Designing an antibody Fv against a Vibrionaceae DUF3850 protein

A methionine on a beta strand is the hub of this site on a DUF3850 domain-containing protein from Vibrionaceae. It forms a hydrophobic patch with a second methionine and a tryptophan, bordered by lysines and arginines.

Target sequence: MKNHMLKIEAQFLTAVLAGKKPFEIRKNDRGYEVGDLVMMSDGSRWAKGKIGYITDYAQKPGYVVFSLEDISGGGV

Starting Fv: VH: EVQLVESGGGLVQPGGSLRLSCAASGFKLSNDAMNWVRQAPGKGLEWVSWIFMDDDDPYYADSVKGRFTISRDNAKNSLSLQMNSLRDEDTAVYYCARDEMIDDDTGMDVWGQGTTVTVSS VL: DIQMTQSPSSVSASVGDRVTITCRASQGIYKQLAWYQQKPGKAPKFLIYAADKLYSGVPSRFSGSGSGTDFTLTISSLQPEDFATYYCLQYEENPLTFGGGTKVEIK

This is the structural model for those sequences.
Amino acid sequence: MKNHMLKIEAQFLTAVLAGKKPFEIRKNDRGYEVGDLVMMSDGSRWAKGKIGYITDYAQKPGYVVFSLEDISGGGV
Amino acid sequence: EVQLVESGGGLVQPGGSLRLSCAASGFKLSNDAMNWVRQAPGKGLEWVSWIFMDDDDPYYADSVKGRFTISRDNAKNSLSLQMNSLRDEDTAVYYCARDEMIDDDTGMDVWGQGTTVTVSS
Amino acid sequence: DIQMTQSPSSVSASVGDRVTITCRASQGIYKQLAWYQQKPGKAPKFLIYAADKLYSGVPSRFSGSGSGTDFTLTISSLQPEDFATYYCLQYEENPLTFGGGTKVEIK
Repeated sequence: MKNHMLKIEAQFLTAVLAGKKPFEIRKNDRGYEVGDLVMMSDGSRWAKGKIGYITDYAQKPGYVVFSLEDISGGGV
Repeated sequence: EVQLVESGGGLVQPGGSLRLSCAASGFKLSNDAMNWVRQAPGKGLEWVSWIFMDDDDPYYADSVKGRFTISRDNAKNSLSLQMNSLRDEDTAVYYCARDEMIDDDTGMDVWGQGTTVTVSS
Repeated sequence: DIQMTQSPSSVSASVGDRVTITCRASQGIYKQLAWYQQKPGKAPKFLIYAADKLYSGVPSRFSGSGSGTDFTLTISSLQPEDFATYYCLQYEENPLTFGGGTKVEIK
């Protein structure tokens, strides 16, 4: 199982934690796959989720969109 | 200035226990991923354990799983490694290290000077 | 677990020489590889991340390359202060694993 540690801007992390942004758009420089764990932080807060679906359809070359499932978070 | 200082090393008999501490200054431990890395005398580096921010789901190398517990005390801004059922092969210098997140990558950019654990047979 | 095989285990070189150190991963790790330098009696020092990106403050004579399974650290013109042991580290998946190290000795 792969773990991806990612930076995320605070405004996007807020949307993730609110359930409004259950996906990420990222450069695929590390081989994102369904079932991988994604851990994201803005420097004080964090979110953790599992990749449920991934596609590069209509994306800039080298970029993917993936969904996040079972999202949890912490920090203040 | 960012610093890490390990303490708690010493001499212990096989089967014994020891608790290492890592005091952080200049940053909050809960805002970074933290590691323990060890080095046996005359040997290479071995990753031991990792904890991500204030998540309570840490990771361990197979060689220490079930025997070692990483934890943090946010009030003291310190990281701990509880080591139980110690073996001769656990003899090493133990370093704590901060993972800096650089864009979507990481690297252990700040290390302590290490604390020595000797498990005598 | 991903095994990292580092070679050579040691090298002796003269000041000004080009030194090349390799790491091979037992499975593909994309570019999730870092390099560390360790001098005797000291903690490791972070050099390179993402296989080829130089960490801030590291001299430009250090460079990295590779992706997938084969990786290289190059010192373009060896200096006396480069006497050290060099380690690669894969961070693609847990557990994180270091290579066995390469000791660089100055003649």

In the starting model, all three heavy-chain CDRs meet target Met5, and CDR-H2 also covers target Met39 and Trp46. Numbering runs sequentially along each chain, not by an antibody scheme. All structures and outcomes here come from computation, and none has been measured in the laboratory. Each step modifies the parent, meaning the best design so far.

Step 1. Isoleucine goes in place of heavy-chain Phe52, a CDR-H2 residue lying against target Met5, Met39 and Trp46. The replacement is predicted to diminish binding and is dropped. No reliable pose emerges, but a smaller, branched side chain probably covers this patch less well than a flat ring.

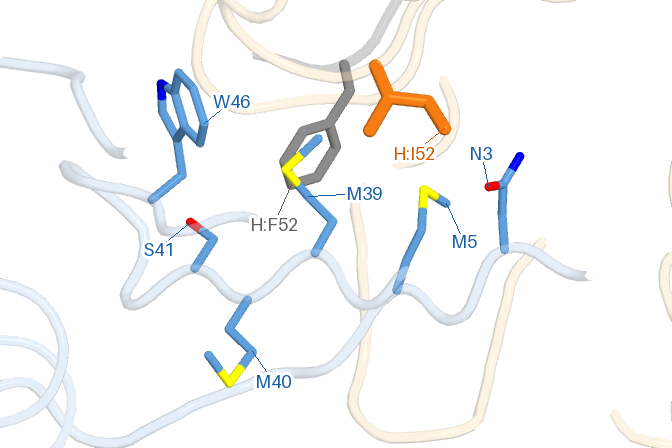
Isoleucine (orange) in place of heavy-chain Phe52 (gray), with target residues including Met5, Met39 and Trp46 in blue. Dashes in these pictures mark polar contacts in a single prediction; only those that persist from model to model count as bonds in the text.

Step 2. Glutamate is tried in place of heavy-chain Asp57, which forms a salt bridge from CDR-H2 to target Lys48. Predicted affinity rises, and this design becomes the parent. The bridge persists, and heavy-chain Asp55 now also rests against that lysine. The extra methylene may let the charges pair with less strain.

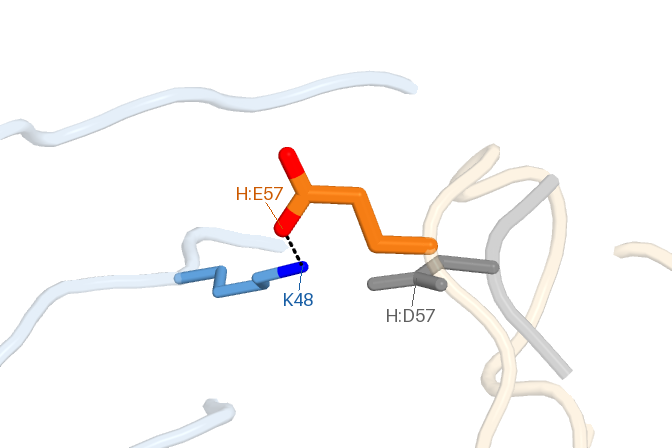
Glutamate in place of heavy-chain Asp57, with target Lys48.

Step 3. Three replacements come together: glutamine in place of heavy-chain Asn31, threonine in place of heavy-chain Asp54, and glutamine in place of light-chain Tyr30. In the parent, Asn31 grazes target Gly43 and Ser44, Asp54 hydrogen-bonds to target Trp46, and Tyr30 lies on target Arg30 and Gly31. The result is a large predicted loss, so the parent stays. The complex cannot be modelled with confidence. Losing the hydrogen bond or the aromatic contact could matter, but no single replacement can be blamed.

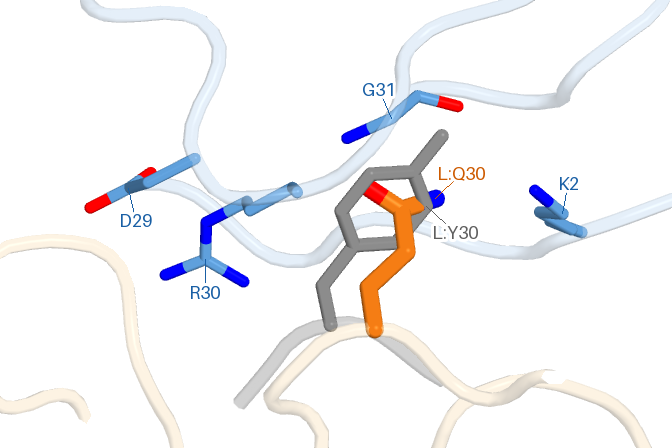
Glutamine in place of light-chain Tyr30, with target Lys2, Asp29, Arg30 and Gly31.

Step 4. Glycine goes in place of light-chain Asn94, a CDR-L3 residue in faint contact with target Met1 and Asn3. The variant scores far below the parent and is discarded. It yields no dependable pose, and the old contacts seem too slight to explain the loss. Glycine may leave the loop too flexible.

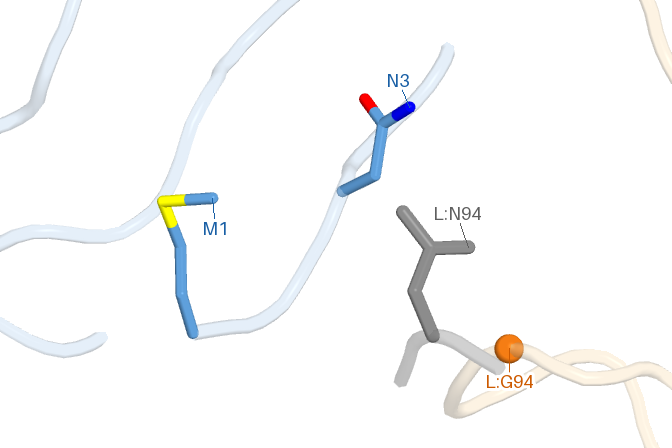
Glycine in place of light-chain Asn94, with target Met1 and Asn3.

Step 5. Phenylalanine is tried in place of the same light-chain Asn94, at the fringe of target Met1 and Asn3. This design is predicted to bind more tightly and becomes the parent. Phe94 leans on target Asn3, and backbone hydrogen bonds now join Phe94 to target Met1 and light-chain Glu92 to target Asn3. Some heavy-chain packing on target Met5 and Asn3 is lost. The ring plausibly helps settle CDR-L3 along the target's N-terminus.

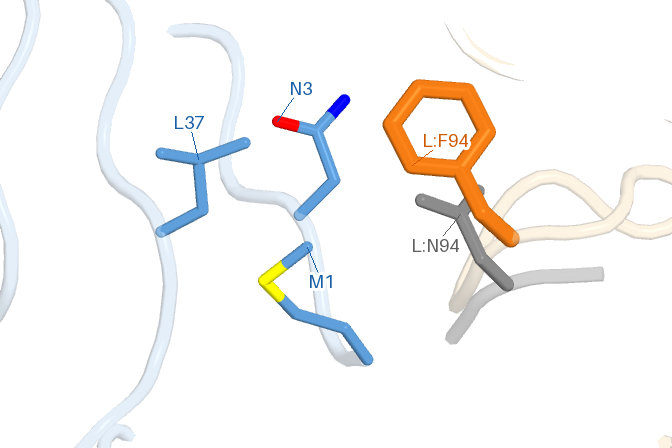
Phenylalanine in place of light-chain Asn94, with target Met1, Asn3 and Leu37.

Step 6. The heavy chain takes phenylalanine in place of Met53, glycine in place of Asp103, and valine in place of Thr106. Met53 contacts target Ser44 and Trp46, Asp103 skims target Lys7, and Thr106 sits on target Met5. Predicted affinity falls, and the set is dropped. Phe53 meets target Ser41 and Trp46, Gly103 makes a backbone hydrogen bond with target Lys7, and Val106 stays on target Met5. However, heavy-chain Asp54 loses its hydrogen bonds to target Trp46 and Gly75, perhaps displaced by the neighbouring ring, though this step cannot separate the causes.

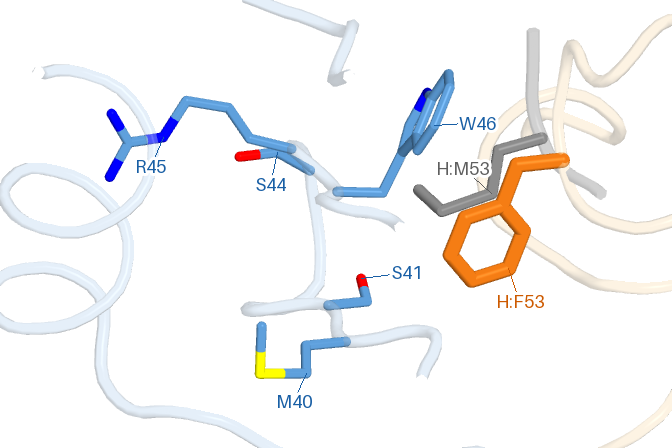
Phenylalanine in place of heavy-chain Met53, with target Ser41, Ser44 and Trp46.

Step 7. Aspartate goes in place of light-chain Glu92, which has a salt bridge to target Lys2 and a backbone hydrogen bond to target Asn3. Predicted binding is essentially unchanged, so the parent stays. Asp92 keeps the bridge and lies against the lysine, but lacks the backbone bond. Either length of acid appears to serve.

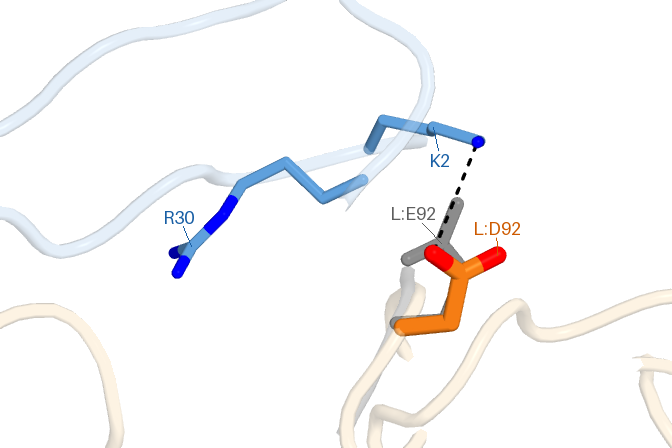
Aspartate in place of light-chain Glu92, with target Lys2 and Arg30.

Step 8. Valine is tried alone in place of heavy-chain Thr106, which contacts target Met5 from CDR-H3. The variant scores about level with the parent and is not kept. The similarly shaped valine makes the same contact, so the hydroxyl seems dispensable. The loss in step 6 therefore probably involves one or both of the other replacements.

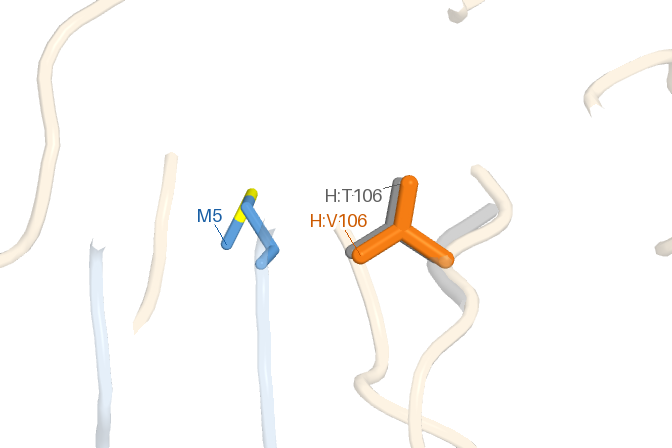
Valine in place of heavy-chain Thr106, with target Met5.

Step 9. This step combines isoleucine in place of heavy-chain Met101, tyrosine in place of heavy-chain Asp105, and aspartate in place of light-chain Glu92. In the parent, Met101 covers target Met5 and Leu6, Asp105 only brushes target Met5, and Glu92 engages target Lys2 and Asn3. The combination is predicted to boost binding, and all three are carried forward. Ile101 extends the packing to target Lys7, Tyr105 hydrogen-bonds to target Asp29, and Asp92 keeps both partners. Elsewhere, heavy-chain Asn31 gains a hydrogen bond to target Gly43, while heavy-chain Asp54 loses its bond to target Trp46. Since Asp92 alone is neutral, the gain likely involves the CDR-H3 replacements, whose separate shares are unknown.

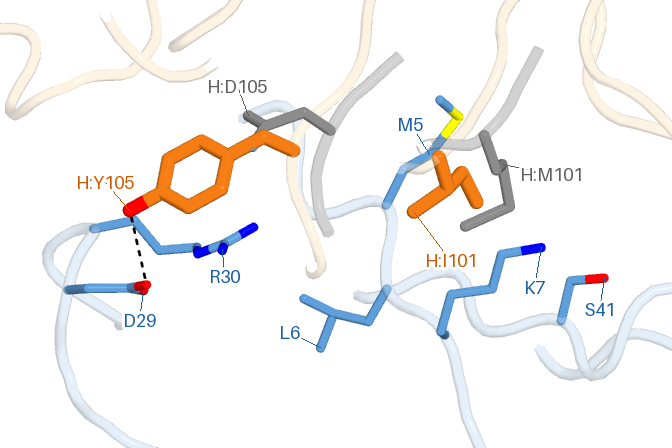
Isoleucine in place of heavy-chain Met101 and tyrosine in place of heavy-chain Asp105, with target Met5, Leu6, Lys7, Asp29 and Arg30.

Step 10. Lysine goes in place of light-chain Asp92, which pairs with target Lys2 and bonds to the backbone of target Asn3. Predicted affinity falls sharply, and aspartate stays. The new lysine still lies against target Lys2, so repulsion where there was a salt bridge is the likely cause.

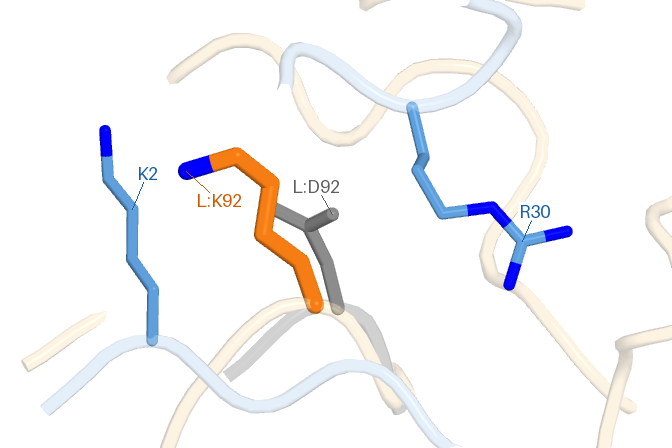
Lysine in place of light-chain Asp92, with target Lys2 and Arg30.

Step 11. Glutamine is tried in place of heavy-chain Asp99, a CDR-H3 residue resting on target Met5. The variant is predicted to bind more weakly and is set aside. Gln99 hardly reaches target Asn3 and Met5, heavy-chain Trp50 leaves that methionine, and heavy-chain Asn31 loses target Gly43. The longer, neutral side chain may disturb how the loops fit together.

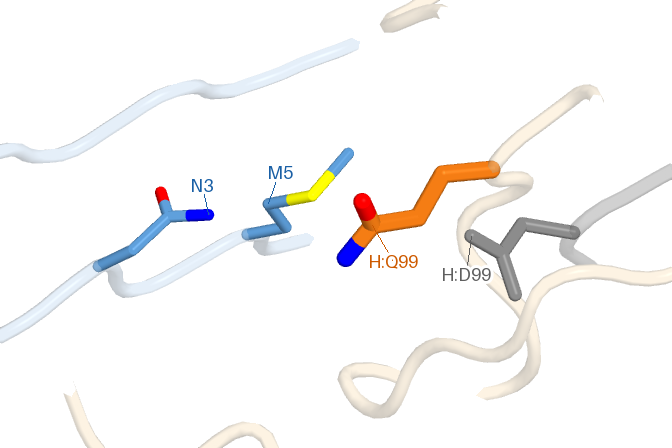
Glutamine in place of heavy-chain Asp99, with target Asn3 and Met5.

Step 12. Tyrosine goes in place of light-chain Leu96, which is in marginal contact with target Asn3. This brings a predicted loss, so leucine remains. Tyr96 adds no real contact, while light-chain Tyr91 and Asp92 lose their backbone hydrogen bonds to target Asn3. The larger ring may push CDR-L3 out of position.

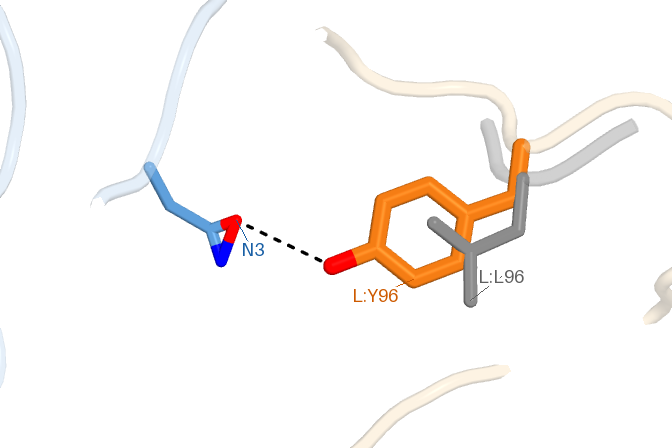
Tyrosine in place of light-chain Leu96, with target Asn3.

Step 13. Arginine is tried in place of heavy-chain Tyr105, the hydrogen-bond partner of target Asp29. The design is predicted to bind far more weakly and is dropped. Arg105 forms no salt bridge with that aspartate and only grazes target Met5 and Arg30. Heavy-chain contacts with target Gly43 and Met5 also suffer. With Asp29 and Arg30 adjacent on the target, a neutral polar ring may fit better than either charge.

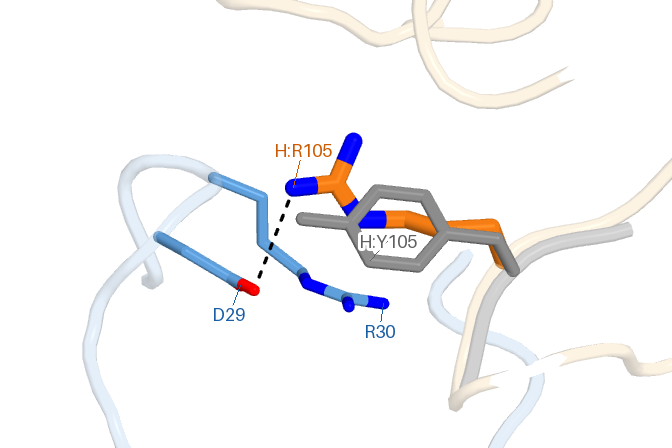
Arginine in place of heavy-chain Tyr105, with target Asp29 and Arg30.

Step 14. Serine goes in place of heavy-chain Asn31 in CDR-H1, which sits against target Gly43 and Ser44 and hydrogen-bonds to the glycine's backbone. The variant scores below the parent, which is retained. Ser31 lacks that bond and makes only glancing contact with target Ser44 and Val76, probably because it is too short.

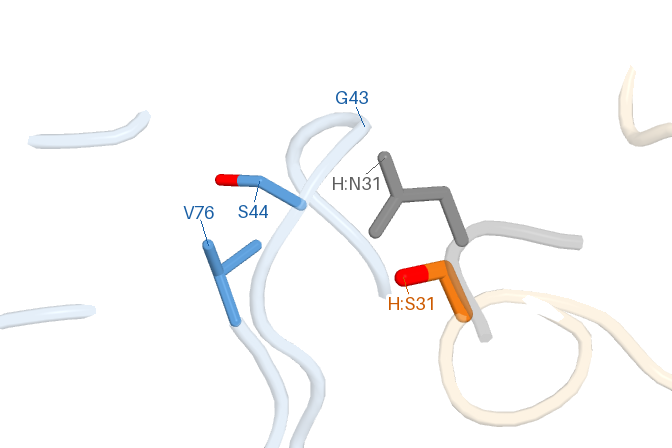
Serine in place of heavy-chain Asn31, with target Gly43, Ser44 and Val76.

Step 15. Isoleucine is tried in place of heavy-chain Glu57, the salt-bridge partner of target Lys48. The replacement is predicted to diminish binding greatly and is not kept. Ile57 scarcely meets the lysine, and light-chain hydrogen bonds to target Asn3 disappear too. Loss of the charge pair is the simplest explanation.

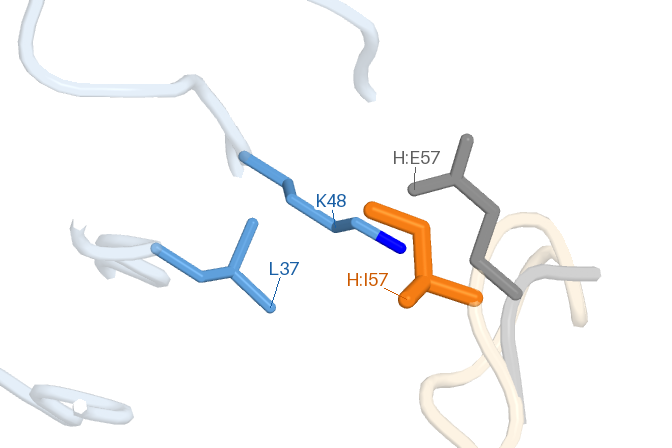
Isoleucine in place of heavy-chain Glu57, with the old binder laid onto the new pose beside target Leu37 and Lys48.

The best design overall comes from step 9. It carries heavy-chain Glu57, Ile101 and Tyr105 with light-chain Asp92 and Phe94. It scores far above the start, and its predicted interface is moderately confident.

Final Fv: VH: EVQLVESGGGLVQPGGSLRLSCAASGFKLSNDAMNWVRQAPGKGLEWVSWIFMDDDEPYYADSVKGRFTISRDNAKNSLSLQMNSLRDEDTAVYYCARDEIIDDYTGMDVWGQGTTVTVSS VL: DIQMTQSPSSVSASVGDRVTITCRASQGIYKQLAWYQQKPGKAPKFLIYAADKLYSGVPSRFSGSGSGTDFTLTISSLQPEDFATYYCLQYDEFPLTFGGGTKVEIK

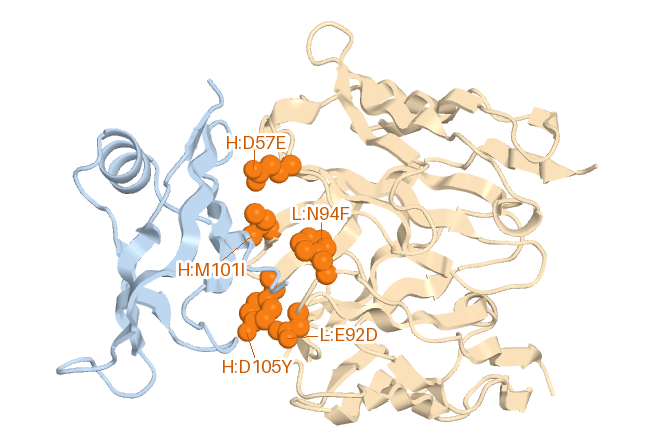
The final complex, with the target pale blue, the binder pale orange and side chains that differ from the start as orange spheres.

The predictions favor a binder that covers target Met5, Met39 and Trp46 with hydrophobic side chains, including a ring at heavy-chain 52, and meets the flanking lysines with acids. Glutamate is preferred at heavy-chain 57 for target Lys48, while either acid serves at light-chain 92 for target Lys2. Heavy-chain Trp50 on the patch and heavy-chain Asp104 beside target Arg26 also make modelled contacts, though neither is varied.

Around this core, the predictions favor phenylalanine at light-chain 94, asparagine at heavy-chain 31 and aspartate at heavy-chain 99. Heavy-chain Ile101 and Tyr105 are favored as a pair, and heavy-chain 106 accepts threonine or valine. The models argue against positive charge at light-chain 92 or heavy-chain 105, a nonpolar residue at heavy-chain 57, glycine at light-chain 94, and a bulky ring at light-chain 96.